Mutating a nanobody against Helicobacter RsmG

The target is ribosomal RNA small subunit methyltransferase G (RsmG) from Helicobacter, an enzyme that methylates 16S ribosomal RNA. The binding site spans neighbouring strands, nearby loops and part of a helix, and is rich in charged residues and histidines.

Target sequence: MNLSTLAPYIDKNLDLQTIKQNLNLYTTILLEWNQTHNLTGAQSAQDIQKNIIDSLYPLCFLRDFELCLDVGSGAGFPAIALAIAKPKQEFILSEPRAKRAAFLLFVKQKLKLHNIHIEKKSIQEIHTKADLITSRAVMPTSKLLHLCSKNLTHNGYYLLYKGELSATLPNNLKSQIFKRDERIYLYIKGEI

The binder is a nanobody, numbered sequentially along its chain rather than by an antibody scheme.

Starting sequence: QVQLQESGGGLVQPGGSLRLSCAASGSISSIDIMGWYRQPPGKQREWVATITASGSTYYADSVKGRFAISRDNAKNTVYLQMNDLKPEDTAVYYCNALSSGKRSWGQGTQVTVSS

Here is the predicted structure of the unmutated complex.
């Protein structure tokens, strides 16, 4: 996997080779599990690696954060990739489905990712307040913001991974739109 | 802002036990993640154990089976029970908390395991 474009935005205290090794192991595990559990639509290592790069691109523009709450973590995009690249930051992954939560726990244990914490709960059942909320789920932006408003700190941000620009952005929140290839990133400040 | 105070460190012989406490005080709204890190002499600080608000616990391989982390949510206090202590467990132990997106560290407590 080629991370040269992203290398300046990855934690300087961590060997880039270690990050590449962990991302490759994650790719291998996901390929193996996906053959029997249908965790993601990605069918090849190349597809998974593309999803990893898509997950990591926001490191170019993200403000500092200490705690990320990832909503509907699924197969681990973006949270697993981000946590590998940002080992000093903490990540809580909300994934209520048992097979997907078991996959995420297996990845955590196999890669020894102590900064990842899997909650087998829907977002409605989680009371954590985080300064970054991420999601790549197929949920309308307005619904996600409504469900997660209790979970964002005063100065926190939402980072939403979209396939195309939805017509509706929140009218009472400051928002930025970033684009790379076919991926759109909605970066939304949670306070007025 | 959460303020953290460690206690319970000291000198102990190999095979002995210690219990560390970390009390959170100050302006507390919630504590989402608490844990312990340690800095052995001449080495970088390393992760030891974590407990989440939901009660999930995680341990470094070097301490698994010997150390136990627990949390008293009513007192906002985390404990680290350290059993079967070894000379390589000698370090300054730091409590860490994430509360409302802000990370706080304690001042540290010395643990020395020496025959």
């Amino acid at each position: 996997m080629n991370l040269s474009t992203l290398a300046p935005y990855i934690d300087k205290n961590l060997d880039l080779q270690t990050i590449k090794q962990n991302l490759n192991l994650y790719t291998t595990i996901l390929l193996e599990w996906n053959q029997t559990h249908n965790l993601t639509g990605a069918q090849s290592a190349q597809d998974i690696q593309k999803n990893i790069i898509d997950s990591l691109y926001p490191l170019c523009f993200l403000r500092d954060f200490e705690l990320c709450l990832d909503v509907g973590s699924g197969a681990g995009f973006p949270a697993i990739a981000l946590a590998i690249a940002k080992p000093k930051q903490e990540f809580i992954l909300s994934e209520p489905r048992a097979k997907r939560a078991a996959f995420l726990l297996f990845v955590k244990q196999k890669l020894k990712l102590h900064n990842i914490h899997i909650e087998k709960k829907s977002i409605q059942e989680i009371h954590t307040k985080a300064d970054l909320i991420t999601s790549r789920a197929v949920m309308p932006t307005s619904k996600l913001l409504h469900l997660c408003s209790k979970n964002l700190t005063h100065n926190g941000y939402y980072l939403l991974y979209k396939g195309e620009l939805s017509a509706t952005l929140p009218n009472n929140l400051k928002s930025q739109i970033f684009k790379r290839d076919e991926r759109i990133y909605l970066y939304i400040k949670g306070e007025i | 802002q959460v303020q953290l105070q460690e206690s319970g460190g000291g000198l102990v012989q190999p095979g002995g036990s210690l219990r560390l406490s970390c009390a959170a005080s100050g302006s507390i709204s919630s504590i989402d993640i608490m844990g312990w890190y340690r800095q052995p002499p001449g080495k970088q600080r390393e992760w030891v154990a974590t407990i989440t608000a939901s009660g999930s616990t995680y341990y470094a391989d070097s301490v698994k089976g010997r150390f136990a982390i627990s949390r008293d949510n009513a007192k906002n206090t985390v404990y680290l029970q350290m059993n079967d202590l070894k000379p390589e467990d000698t370090a300054v132990y730091y409590c860490n908390a994430l509360s409302s997106g802000k990370r706080s560290w304690g001042q540290g407590t010395q643990v020395t395991v020496s025959s």

All structures and effects on binding described here are computer predictions, not measurements. Each variant is made from, and compared with, the best design so far, called the parent sequence. Mutations are always in the binder.

Should the D32F/T50I variant bind the target worse than the parent sequence? Yes, it is predicted to bind far worse. In the parent, Asp32 of CDR1 rests against the target's Leu67 and Thr128, while Thr50 of CDR2 only grazes its His117. The variant cannot be placed with confidence. Both side chains become larger and more hydrophobic, which may crowd the interface, but their effects cannot be separated.

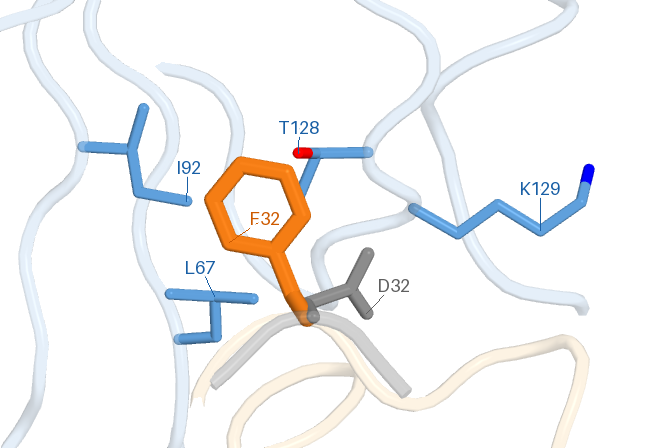
D32F laid onto the parent's pose near target Leu67, Ile92, Thr128 and Lys129, with the old side chain gray, the new one orange and target residues blue. These views use one predicted model apiece and draw its polar contacts as dashes; a bond that most other predictions lack is treated as absent in the text.

Does S54K retain, exceed or fall short of the parent's binding? It falls far short in the prediction. Ser54 in CDR2 hydrogen-bonds to the target's Glu119. Lysine could in principle pair with that glutamate, yet no reliable pose emerges. The spacing probably suits a short hydroxyl side chain better than a long charged one.

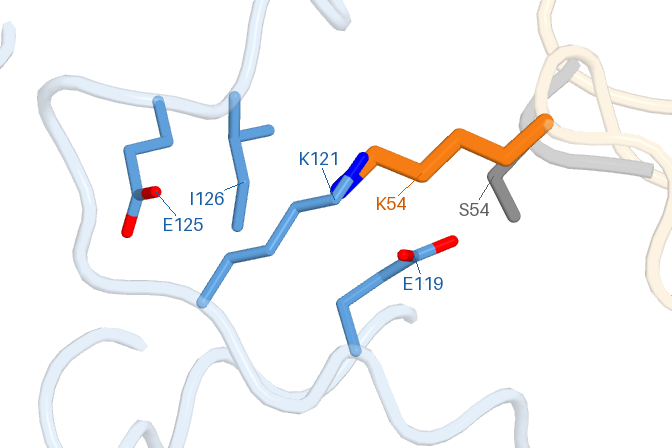
S54K laid onto the parent's pose, with target Glu119, Lys121, Glu125 and Ile126.

If you tried Y58F, what would you anticipate? A decline in predicted binding. Tyr58 in CDR2 lies against the target's helical Lys108. Phenylalanine keeps the ring and loses only the hydroxyl, yet the pose becomes uncertain. This suggests that the hydroxyl matters, although the parent's contacts do not show why.

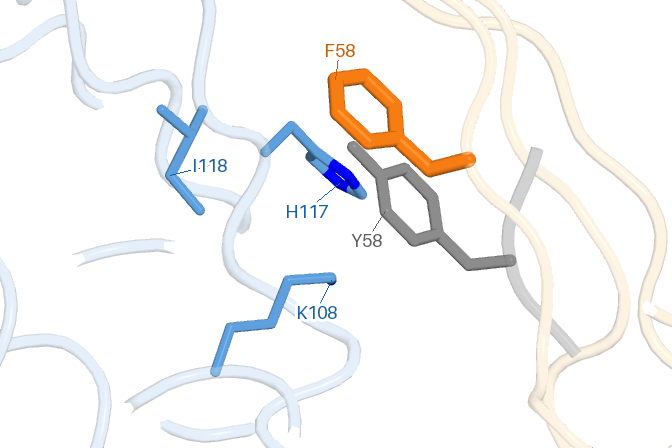
Y58F with target Lys108, His117 and Ile118.

Does I33L/Y58L make the binder stick better? No, modelled binding is much worse. Ile33 of CDR1 nestles against the target's strand residues Glu90, Ile92 and His117, and Tyr58 meets its Lys108. The leucines change the branching at one position and remove the ring and hydroxyl at the other. No dependable pose remains, and either change could be responsible.

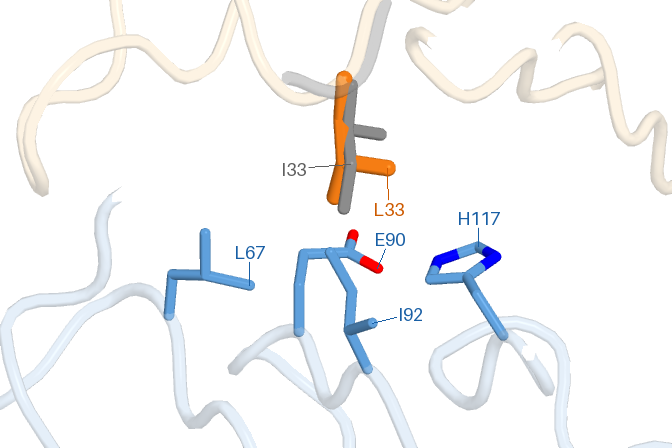
I33L with target Leu67, Glu90, Ile92 and His117.

Does L98R/R103D reduce the binder's hold on the target? Yes, the predicted hold is greatly reduced, and the placement is uncertain. In the parent's CDR3, Leu98 lies against the target's Glu66, Leu67 and Glu90. Arg103 forms salt bridges with both glutamates and hydrogen-bonds to the backbone of target Lys88. Aspartate would face like charges there, and a new arginine at 98 apparently cannot compensate.

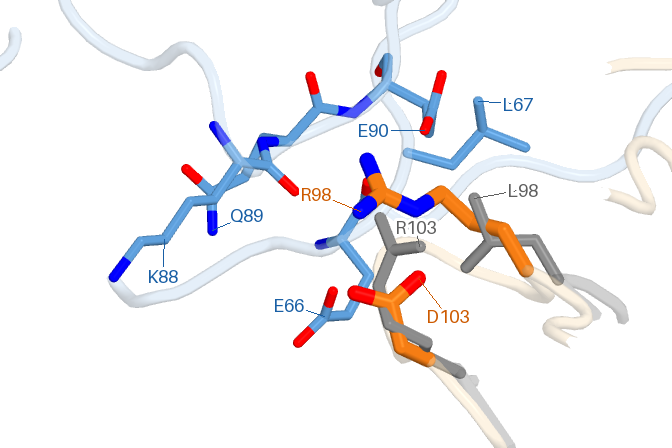
L98R and R103D laid onto the parent's pose, with target Glu66, Leu67, Lys88, Gln89 and Glu90.

What does T52L/R103D do to affinity? It lowers predicted affinity sharply. Thr52 in CDR2 touches the target's His117, and Arg103 pairs with its Glu66 and Glu90. The variant has no trustworthy pose. Charge reversal at 103 is a plausible cause, but this pair cannot reveal what leucine at 52 does alone.

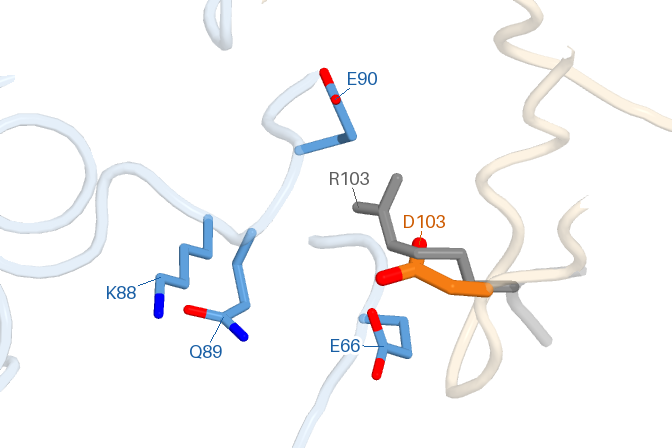
R103D laid onto the parent's pose, with target Glu66, Lys88, Gln89 and Glu90.

Should D32N/Y58F bind worse than the parent sequence? Yes, the prediction is worse, with no secure placement. Asparagine keeps the size of Asp32, beside the target's Leu67 and Thr128, but removes its charge. Y58F, next to target Lys108, is already unfavorable alone, so the decline says little about asparagine except that it offers no rescue.

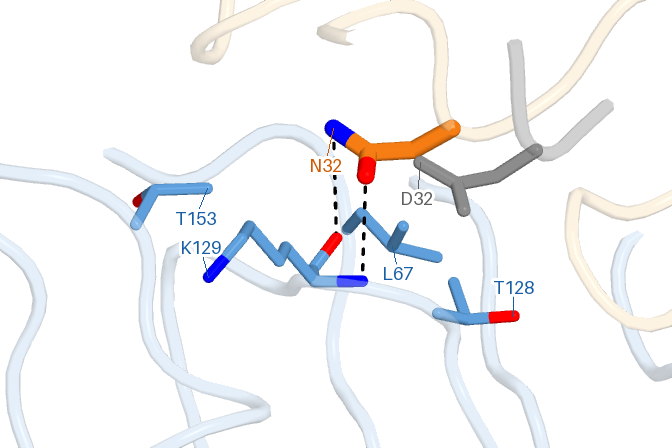
D32N with target Leu67, Thr128, Lys129 and Thr153.

Does D32P/R103E retain, exceed or fall short of the parent's binding? It is computed to fall well short, and the pose is unresolved. Proline may constrain CDR1 where Asp32 meets the target's Leu67 and Thr128. Glutamate at 103 is longer than aspartate but still brings negative charge toward target Glu66 and Glu90. Both mutations may contribute.

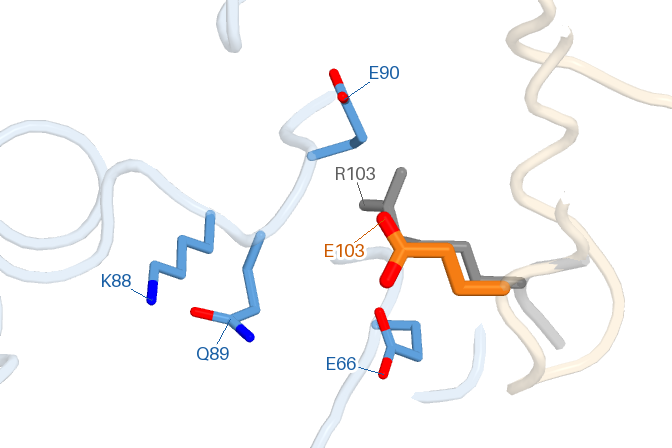
R103E laid onto the parent's pose, with target Glu66, Lys88, Gln89 and Glu90.

What would you anticipate from S54D/R103Q? A steep decline in predicted binding. Aspartate replaces the serine that hydrogen-bonds to target Glu119, and may repel that residue. Neutral glutamine cannot reproduce Arg103's salt bridges to target Glu66 and Glu90. With two polar anchors altered together and no convincing pose, the blame cannot be divided.

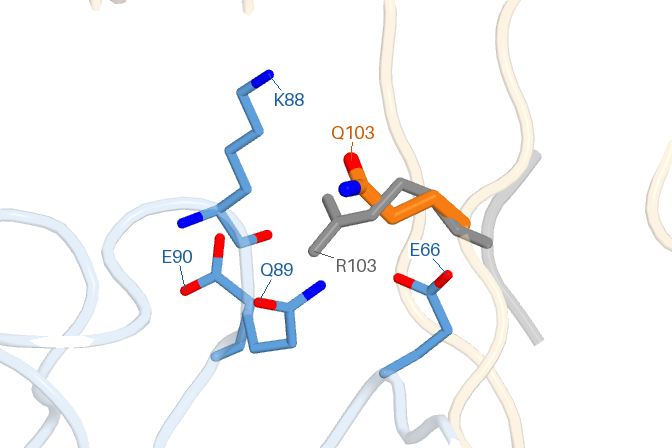
R103Q laid onto the parent's pose, with target Glu66, Lys88, Gln89 and Glu90.

Does S99L/S100Q make the binder stick better? No, it is expected to bind worse. Within CDR3, Ser99 has no lasting target contact, and Ser100 only brushes the target's Lys129 and Thr153. The larger side chains yield no reliable pose. Such sparse contacts do not explain the loss, though a change in loop shape might.

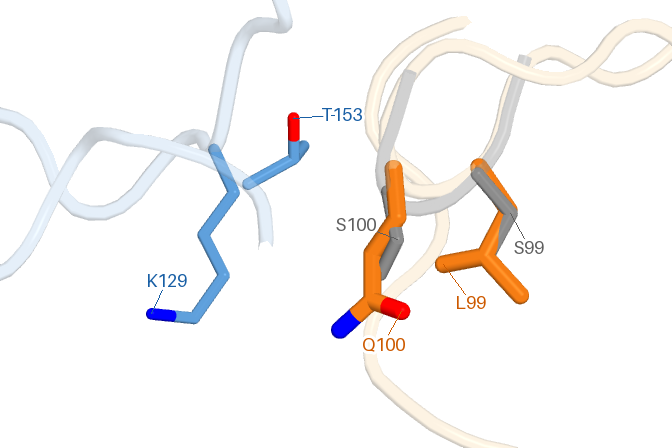
S99L and S100Q with target Lys129 and Thr153.

Does S100Y reduce the binder's hold? Yes, the modelled hold is much weaker, and the binder's position becomes doubtful. This time the serine near the target's Lys129 and Thr153 changes alone. A lightly touching residue is not necessarily free to vary, and this part of CDR3 may accommodate an aromatic ring poorly.

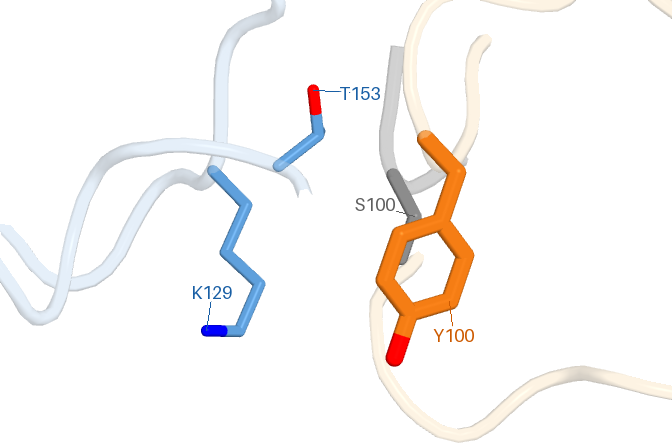
S100Y with target Lys129 and Thr153.

What does S56T/S100G do to affinity? It lowers predicted affinity and leaves the pose uncertain. Ser56 in CDR2 has no persistent target contact, while glycine removes the side chain that skims the target's Lys129 and Thr153. If position 100 is responsible, bulk is not the whole story, and serine may help set the loop's shape.

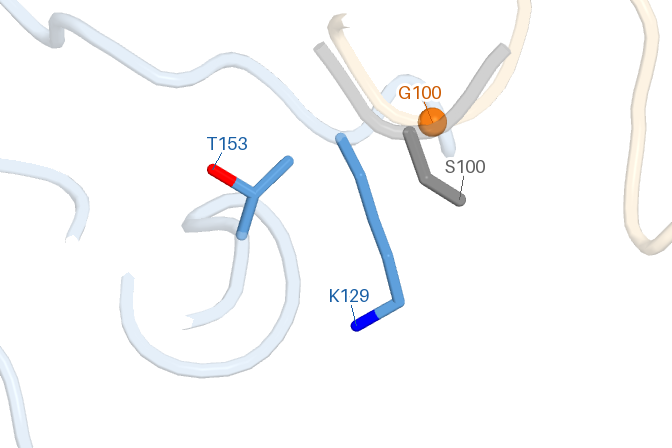
S100G with target Lys129 and Thr153.

Should S54R bind worse than the parent sequence? Yes, far worse by prediction, with no credible pose. Like lysine, arginine offers the target's Glu119 an opposite charge but does not appear to substitute for serine's hydrogen bond. Every replacement tried here is both larger and charged, so the position seems to favor a small, neutral donor.

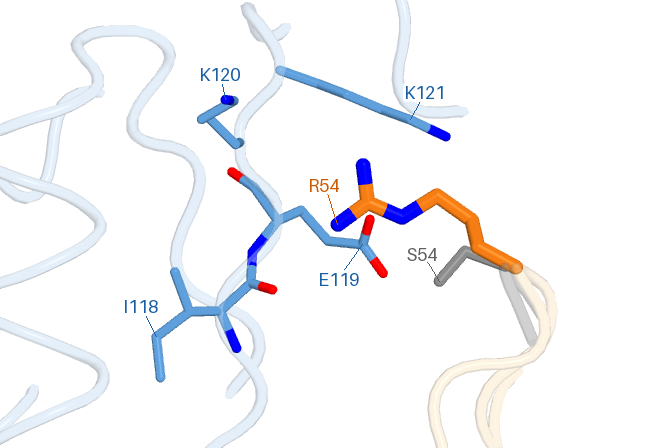
S54R laid onto the parent's pose, with target Ile118, Glu119, Lys120 and Lys121.

Does T52L retain, exceed or fall short of the parent's binding? It is predicted to exceed it. Thr52 meets only the target's His117, whereas leucine reaches both His117 and Glu119. The binder's Tyr58 also gains contact with His117 and a hydrogen bond to the backbone of target Ile118. The longer hydrophobic side chain seems to seat CDR2 more snugly on this strand, which points to R103D as the problem in the earlier T52L/R103D pair. T52L joins the parent sequence.

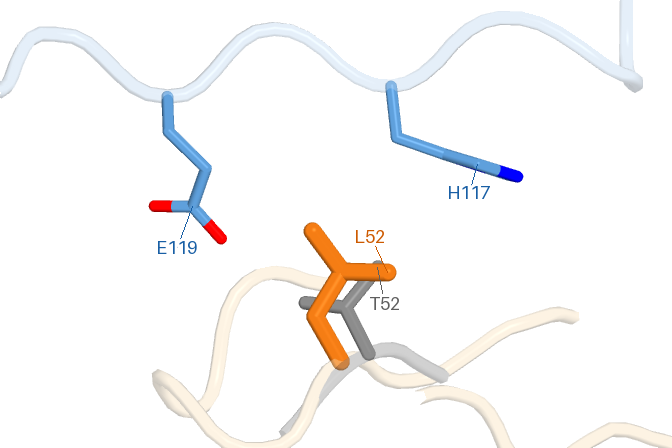
T52L with target His117 and Glu119.

If you tried M34T/A53R, what would you anticipate? An improvement in predicted binding. Position 34 in CDR1 makes no regular target contact as either methionine or threonine. In CDR2, Ala53 also lacks one, but arginine reaches out to lie against the target's loop residue His127. That added contact is a plausible source of the gain, although an indirect effect of Thr34 cannot be excluded. Both mutations are carried forward.

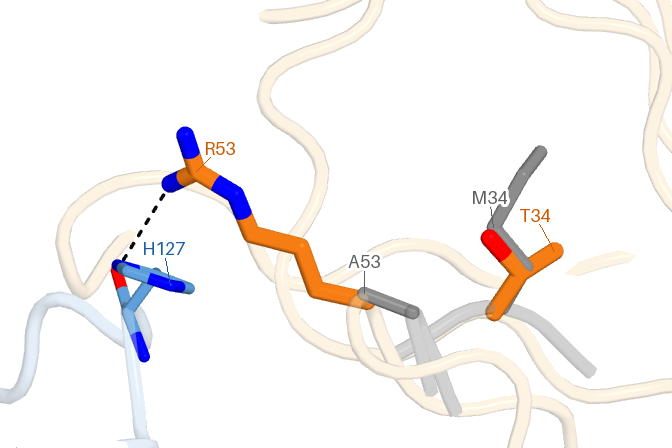
A53R and M34T with target His127.

Does S56T/G101A make the binder stick better? Yes, modelled binding improves. Ser56 grazes the target's Glu119, and threonine grazes both Ile118 and Glu119. In CDR3, Gly101 skims target Glu66, Lys129, Asp131 and Thr153, whereas alanine settles against Asp131. Elsewhere, the binder's Asp32 loses a hydrogen bond to the Lys129 backbone, Leu98 leaves Glu66, and Arg103 loses its salt bridge to Glu66.

The contacts alone therefore do not explain the gain. Alanine may steady the loop, but neither mutation is tested alone. Both enter the parent sequence, and the tolerance of S56T here casts suspicion on S100G in the earlier pair.

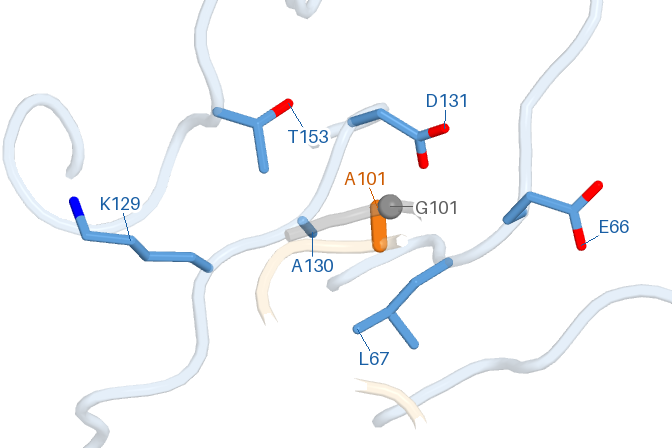
G101A with target Glu66, Leu67, Lys129, Ala130, Asp131 and Thr153.

Does T50Y/A101Q reduce the binder's hold? Yes, the predicted hold drops greatly, despite new contacts. Thr50 only brushes the target's His117, while tyrosine presses against it and hydrogen-bonds to the Ile118 backbone. Glutamine at 101 trades alanine's contact with target Asp131 for contact with Leu67 and a hydrogen bond to the Lys129 backbone.

The pose also shifts. The binder's Ile33 loses Glu90 and gains His117, Leu52 loses His117, Tyr37 replaces Trp47 against His114, and Asp32 gains a hydrogen bond to Thr128. One or both larger side chains probably push the binder out of a better overall fit, so the parent sequence stays as it is.

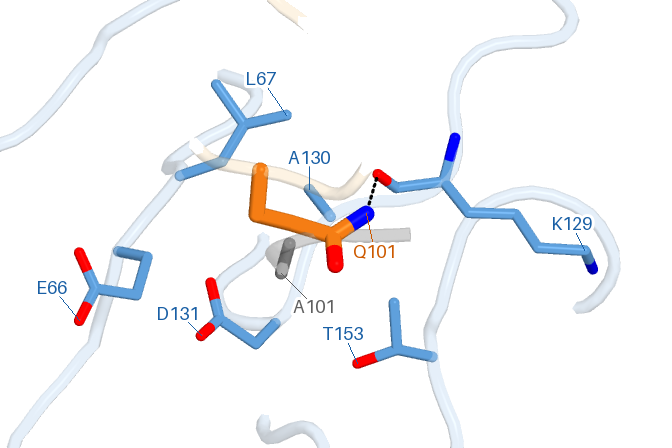
A101Q with target Glu66, Leu67, Lys129, Ala130, Asp131 and Thr153.

What does R103D alone do to affinity? It lowers predicted affinity severely. In the current parent, Arg103 lies against the target's Glu90 and forms a salt bridge with it. Aspartate is shorter and carries the same charge as that glutamate, and the variant has no dependable pose. This single mutation supports the inference that losing Arg103 hurts the earlier pairs too.

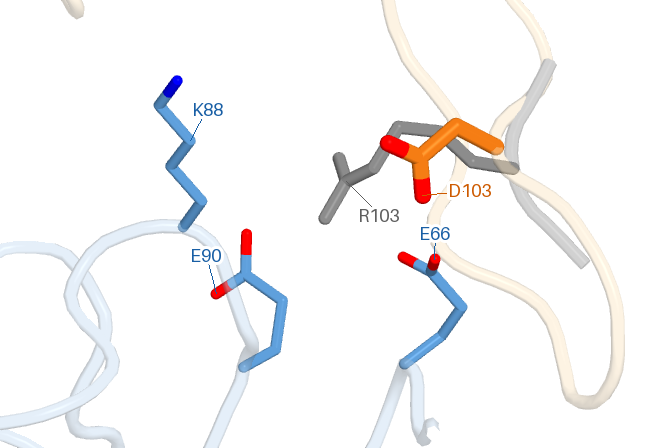
R103D laid onto the parent's pose, with target Glu66, Lys88 and Glu90.

The best design overall carries M34T/T52L/A53R/S56T/G101A. It is predicted to bind far better than the starting nanobody, and its interface is modelled with confidence.

Final sequence: QVQLQESGGGLVQPGGSLRLSCAASGSISSIDITGWYRQPPGKQREWVATILRSGTTYYADSVKGRFAISRDNAKNTVYLQMNDLKPEDTAVYYCNALSSAKRSWGQGTQVTVSS

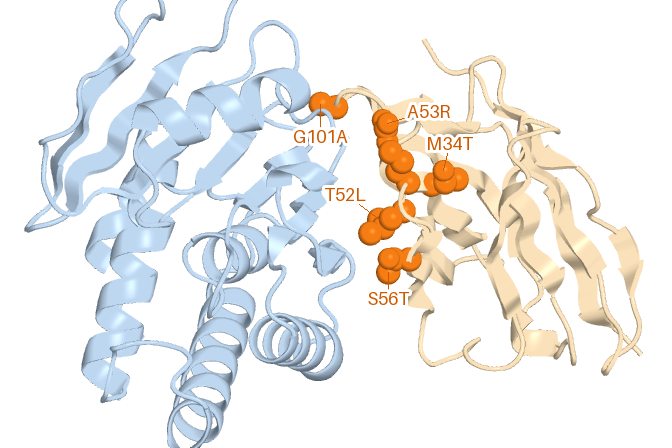
The final complex, with the target pale blue, the binder pale orange and the side chains that differ from the start as orange spheres.

The predictions favor a binder whose CDR2 fits closely along the target's strand from His117 to Glu119. That means hydrophobic leucine at 52, a small hydrogen-bonding serine at 54, and tyrosine, with its hydroxyl, at 58. Arginine at 53 extends the interface to target His127. In CDR3, the predictions favor positively charged Arg103 facing target Glu90, serine at 100 and a small alanine at 101 beside target Asp131.

Other binder residues support this core. Ile33 and Leu98 provide nonpolar contact across the target's Leu67, Glu90 and Ile92, and Asp32 meets its Thr128. In the framework, Trp47 rests on target His114 and Asp61 pairs with Lys112. None of these is mutated alone, so their preferences are less certain.

The predictions argue against acidic residues at 103, long basic ones at 54, phenylalanine at 58 and tyrosine at 100. More tentatively, they also disfavor added bulk at 50 and 101. They reward modest additions that preserve the pose over new contacts that displace it.